# Designing a nanobody against HypA

The target is the hydrogenase maturation factor HypA from Calditrichota: MHELSIAQNIIDIVQENLAPDQKQVVKTVRVKVGKLTNILVDSLLFGFEALTRETNLDGVTLEVEQLPLRIKCDDCGQETDLDDYVFSCPVCHSSAIKVISGQELLVQEIELND

The starting nanobody, numbered sequentially along its chain, is: QVQLVESGGGLVQAGGSLRLSCAASRRISAFFAMAWFRQAPGKEREFVAKILIYDDSTTYGDSVKGRFTISRDKGKNTVYLQMDSLKPEDTAVYYCAAAQGIYLDDPEENYDYWGQGTQVTVSS

Computed backbone of the complex, before any changes:
């Protein structure tokens, strides 16, 4: 399952960024996920919970910020979020567009308990 | 402390081949991406190739597309760059890099860890 592999990737990244004494004090992991990654957020959340259950990350909350597919039109200069995958400017209908958001995948923040 | 160590560089004649290796001191699943960059004397560091760890999908710079192949072994902490049909303009120091994020493009500032580089020299 694609999202299960991504969840494991996130877990491994989190663990590599923690000192050994920090691994049992993680509260929240915050990630950014672009729309063009085609990651199903609910599947990612379920995979994360399943992989962390009864580990040192048990009970940790995964928070996902989904970033829109956003384009900039080179002909009219408008920036627009696209709801579908028709890559043209919705204002002037030009095909001369540039993707400016939606391809990201990163661990933004690891929040620890006090 | 993540360490990346390149190997496999050397002197080769135009039209020849080399295979570069990058050994990571950590599991490569601790990264979202691994990549190769290169820097010729007097030039800016240039993106060569990227592999996404979770699905093995690959991306190449235009100047190397069709000639270079990035790959990895499952179960090893090693990424490879197979370089075929080498040209004198491929002469550069080649760097391995790893990222804990995937961004819109592949500028060097998106990569968190870097190797020390290995020299590749292609003679005419």

Every structure here is computed, and every outcome is inferred from those structures rather than measured.

## Step 1

Q: What happens when the binder takes F32M in CDR1 and I102F in CDR3?

A: Predicted binding is stronger, and the pair becomes the current lead. M32 keeps the phenylalanine's contacts with target N9, I13 and L105 but gives up I10 and L106. F102 retains the main-chain hydrogen bond to target L105, and its larger ring also reaches T37. Either replacement could account for the gain.

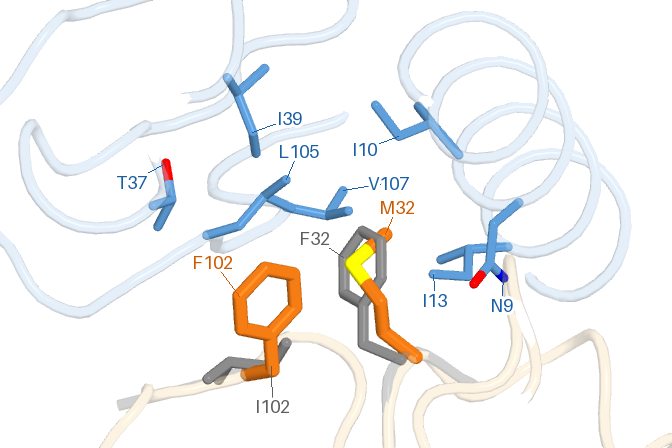
F32M and I102F near target N9, I13, T37 and L105, with old side chains gray, new ones orange and target residues blue. The close-ups each come from a single predicted structure, whose polar contacts are dashed; the description keeps to bonds found in a majority of the models.

## Step 2

Q: How does Y54T in CDR2 fare?

A: It is far inferior by the score and is dropped. The tyrosine lies against target H2, S5, I6 and N9, with a backbone hydrogen bond to N9. With threonine, no reliable complex emerges. A short side chain probably cannot cover that stretch of helix.

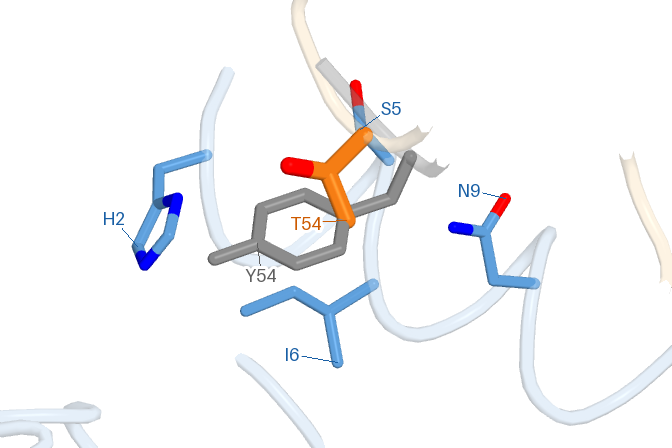
Y54T with target H2, S5, I6 and N9.

## Step 3

Q: What does removing a methyl group from CDR1, with A30G, do?

A: It is predicted to be helpful, so G30 joins the lead. Alanine rests against target E16, whereas glycine only grazes D12, I13 and E16. Binder R27 now leans on E16, while R26 loses a hydrogen bond to it. Glycine may let the loop settle more comfortably against the helix.

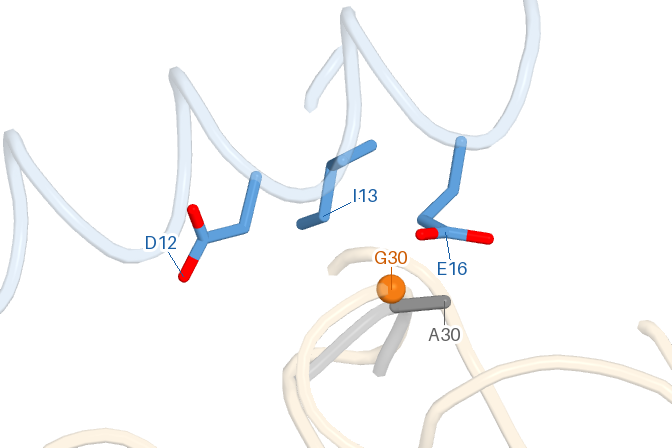
A30G beside target D12, I13 and E16.

## Step 4

Q: What about R26K, Y54I and L104Y, one in each CDR?

A: Predicted binding is much weaker, and the lead stands. In the lead, R26 touches target E16, Y54 covers the helix around I6, and L104 meets L36 and pairs backbones with Q103. The variant cannot be placed with confidence, and this step cannot apportion the blame.

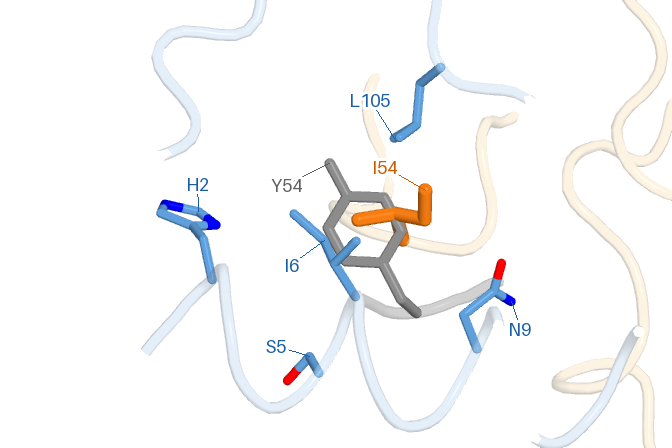
Y54I near target H2, S5, I6, N9 and L105.

## Step 5

Q: Does R27Q in CDR1 make a difference?

A: Predicted binding is essentially unchanged, and the lead keeps arginine. Both side chains lie against target E16, so a positive charge seems unnecessary here despite the acidic neighbor.

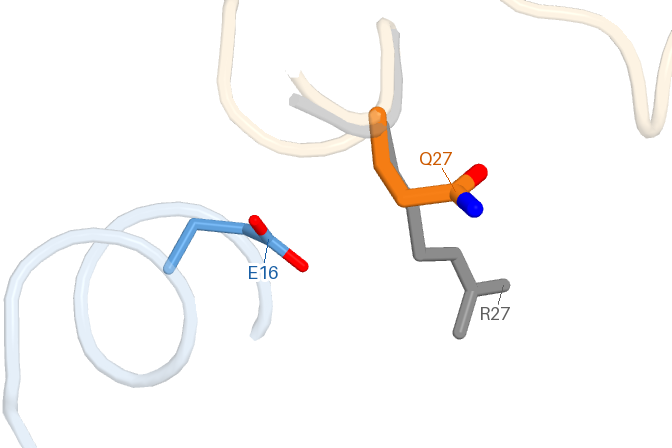
R27Q next to target E16.

## Step 6

Q: What follows from L104F in CDR3?

A: It is predicted to be very harmful and is set aside. Phenylalanine still touches target L36 and Q103, but leucine's main-chain bond to Q103 disappears. Binder Y54 also loses its bond to N9, and F102 its contact with T37. The ring may push the loop out of position.

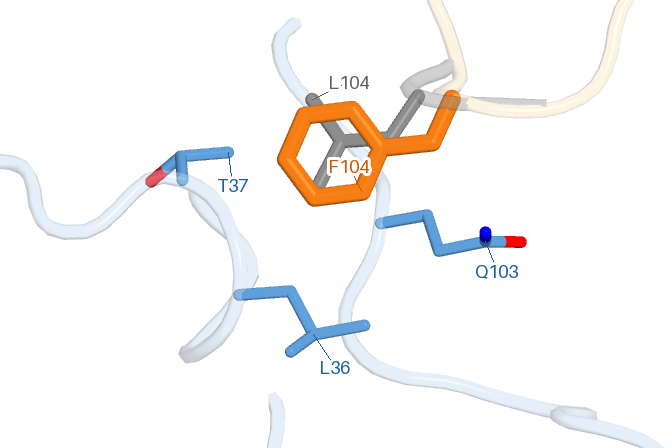
L104F with target L36, T37 and Q103.

## Step 7

Q: And a polar side chain there, L104Q?

A: By the score it is far inferior, so leucine stays. Glutamine leaves target L36 for I100 and hydrogen-bonds to Q103, but without the backbone pairing. The same Y54 and F102 contacts vanish. An amide appears to be a poor substitute for leucine against nonpolar L36.

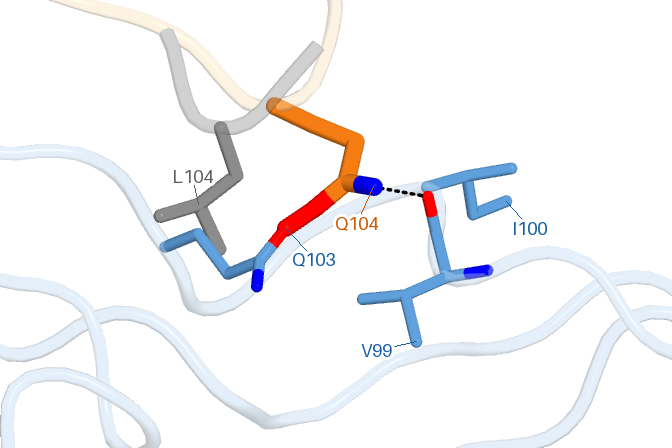
L104Q near target V99, I100 and Q103, with the old binder laid onto the new pose.

## Step 8

Q: How does the design respond to G30F?

A: Predicted binding becomes far weaker, and glycine remains. G30 just brushes target D12, I13 and E16, while the phenylalanine variant has no dependable pose. With glycine ahead of alanine too, space here looks tight.

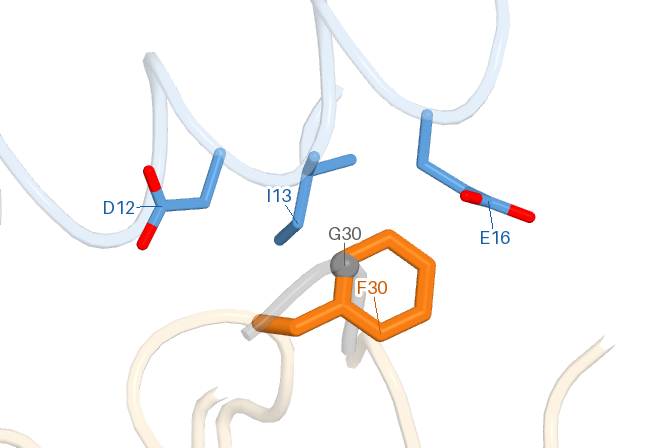
G30F beside target D12, I13 and E16.

## Step 9

Q: What does Y54I do on its own?

A: The prediction is that it is very harmful, and it is discarded. No trustworthy pose replaces the tyrosine's contacts with target H2, S5, I6 and N9. Hydrophobicity alone seems insufficient: like threonine, isoleucine branches near the backbone and lacks a broad, flat face.

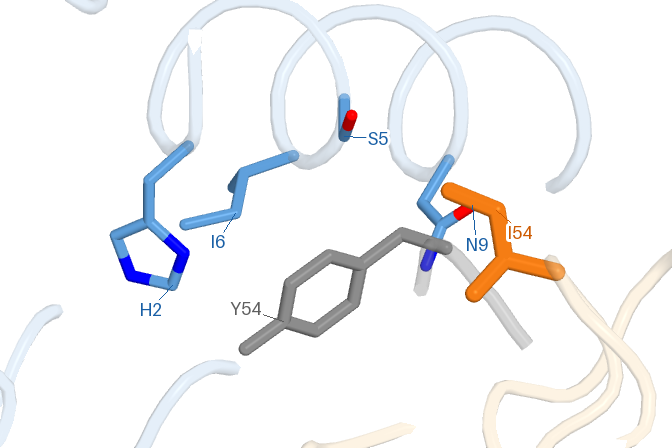
Y54I with target H2, S5, I6 and N9.

## Step 10

Q: What comes of combining G30A and L104G?

A: The pair is far inferior by the score and is not kept. A30 regains contact with target E16, but G104 loses L36 and the main-chain bond, scarcely reaching Q103. Binder Q100 also leaves I13, and F102 leaves T37. Losing leucine is the likelier cause, since alanine was only a moderate handicap earlier, though this step does not separate them.

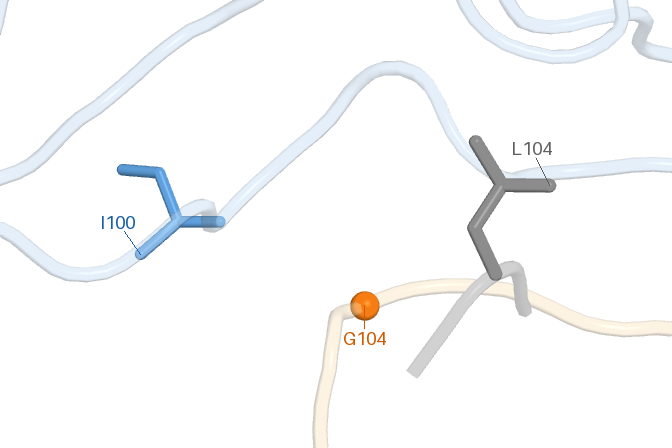
L104G near target I100, with the old binder laid onto the new pose.

## Step 11

Q: Where does Y54F, together with P107D and N110Y in CDR3, take the design?

A: To stronger predicted binding, and all three enter the lead. F54 keeps tyrosine's contacts with target H2, S5, I6 and N9, so the hydroxyl looks dispensable. Binder position 107 has no steady target contact before or after, Y110 now skims Q103, and D105 gains a backbone hydrogen bond to Q103. No single replacement can claim the credit.

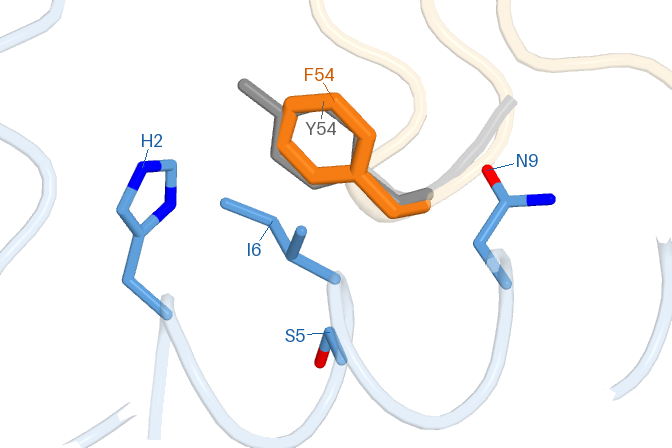
Y54F with target H2, S5, I6 and N9.

## Step 12

Q: What is the effect of D105L in the binder's CDR3?

A: It is predicted to be harmless but no help, so D105 stays. Leucine preserves the backbone hydrogen bond to target Q103 and adds packing against V99 and Q103. Binder Y103, L104 and Y110 also gain interactions with Q103. Extra contacts do not guarantee a better prediction.

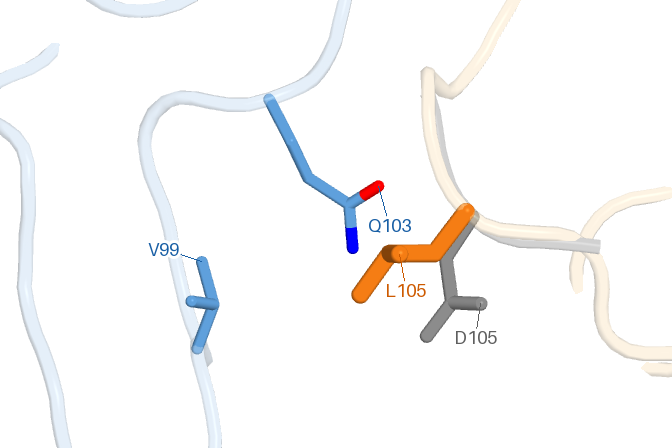
D105L near target V99 and Q103.

## Step 13

Q: How do F54Y, L104I and Y110V fare together?

A: Predicted binding is much weaker, and none is adopted. In the lead, F54 covers the target helix, L104 meets L36 and Q103, and Y110 skims Q103, but the variant's pose is too uncertain to read. Tyrosine served at 54 before, so suspicion falls on the other two, especially the altered branching at 104.

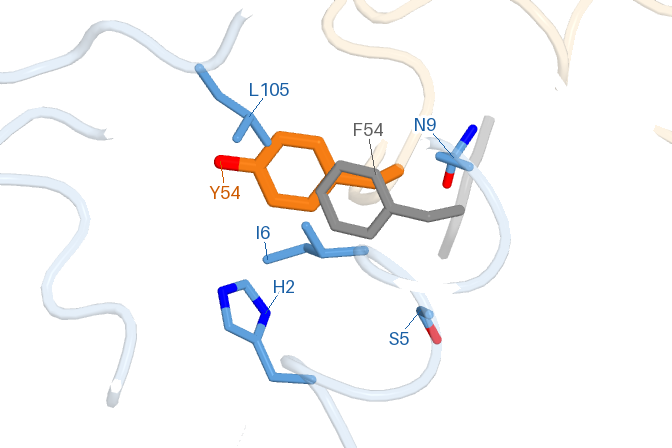
F54Y near target H2, S5, I6, N9 and L105.

## Step 14

Q: What if CDR1 takes R27K, F31V and M32L?

A: The trio is predicted to be very harmful, leaving the lead unchanged. There, R27 touches target E16, F31 makes a backbone hydrogen bond to N9, and M32 nestles among N9, I13 and L105. The variant yields no convincing complex. Position 27 tolerated glutamine, which points tentatively to 31 or 32.

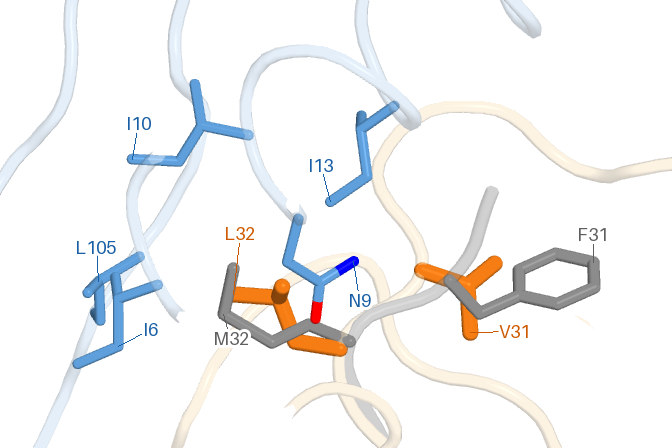
M32L and F31V near target I6, N9, I10, I13 and L105, with the variant laid onto the earlier design's pose.

## Step 15

Q: What does L104F do in the current lead?

A: It is again far inferior by the score and is dropped. The ring touches target L36 and Q103 and adds T37, yet the main-chain bond to Q103 is lost once more. That pairing may matter more than added surface.

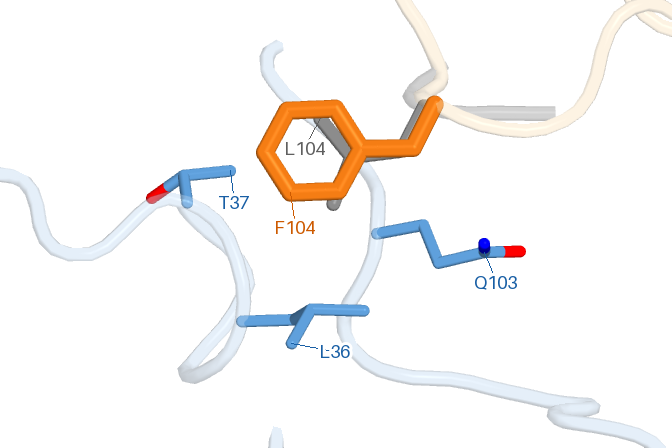
L104F with target L36, T37 and Q103.

## Step 16

Q: What happens with M32Y?

A: Predicted binding is far weaker, so methionine stays. Its seat among target N9, I13 and L105 gives way to an unresolved pose. Phenylalanine fitted here at the start, so the trouble may be tyrosine's hydroxyl, adding length and polarity in a largely nonpolar site.

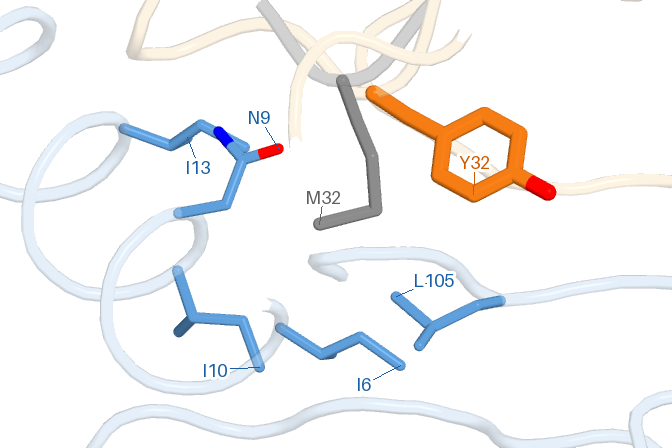
M32Y near target I6, N9, I10, I13 and L105, with the variant laid onto the earlier design's pose.

## Step 17

Q: What does A99L in the binder's CDR3 do?

A: It is predicted to be helpful and joins the lead. Alanine has no lasting target contact, whereas leucine reaches target L106. Binder Q100 also gains a main-chain hydrogen bond with V107. The added nonpolar contact plausibly steadies CDR3 along this strand.

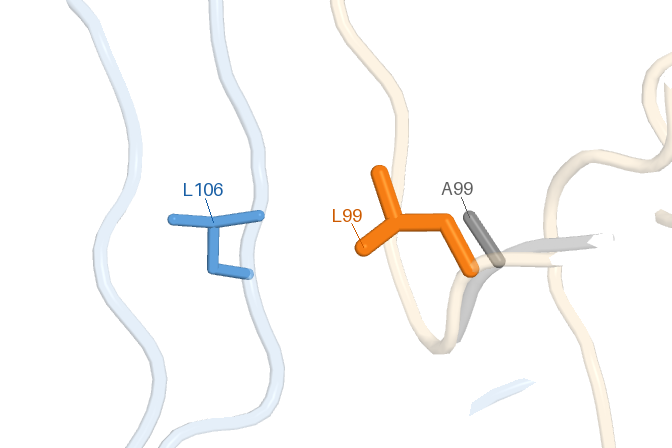
A99L next to target L106.

## What this target wants

The best design carries A30G, F32M, Y54F, A99L, I102F, P107D and N110Y. Its modelled interface is confident, and its predicted binding is far stronger than the start's: QVQLVESGGGLVQAGGSLRLSCAASRRISGFMAMAWFRQAPGKEREFVAKILIFDDSTTYGDSVKGRFTISRDKGKNTVYLQMDSLKPEDTAVYYCAALQGFYLDDDEEYYDYWGQGTQVTVSS

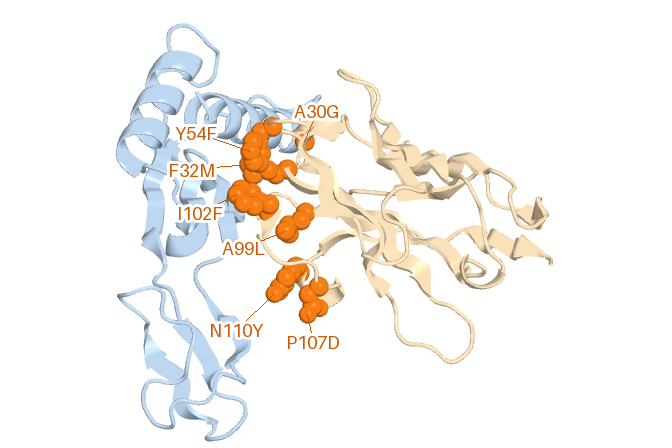
The final complex, target pale blue and binder pale orange, with side chains that differ from the start as orange spheres.

Along the target's first helix, the predictions favor an aromatic ring at binder position 54, covering H2, S5, I6 and N9, and a nonpolar residue such as methionine at 32, between I13 and L105. Glycine is preferred at 30. Binder S29, F31 and F54 all make backbone hydrogen bonds to target N9.

Along the target's Q103–V107 stretch, they favor CDR3 main-chain pairing through binder Q100, F102 and L104, backed by nonpolar side chains. L99 meets target L106, F102 meets T37, I39 and L105, and L104 meets L36. Binder positions 27 and 105 each tolerate the one alternative tried alone.

The predictions argue against threonine or isoleucine at 54, bulk at 30, tyrosine at 32, and replacing leucine at 104, where every design carrying a substitute fares much worse.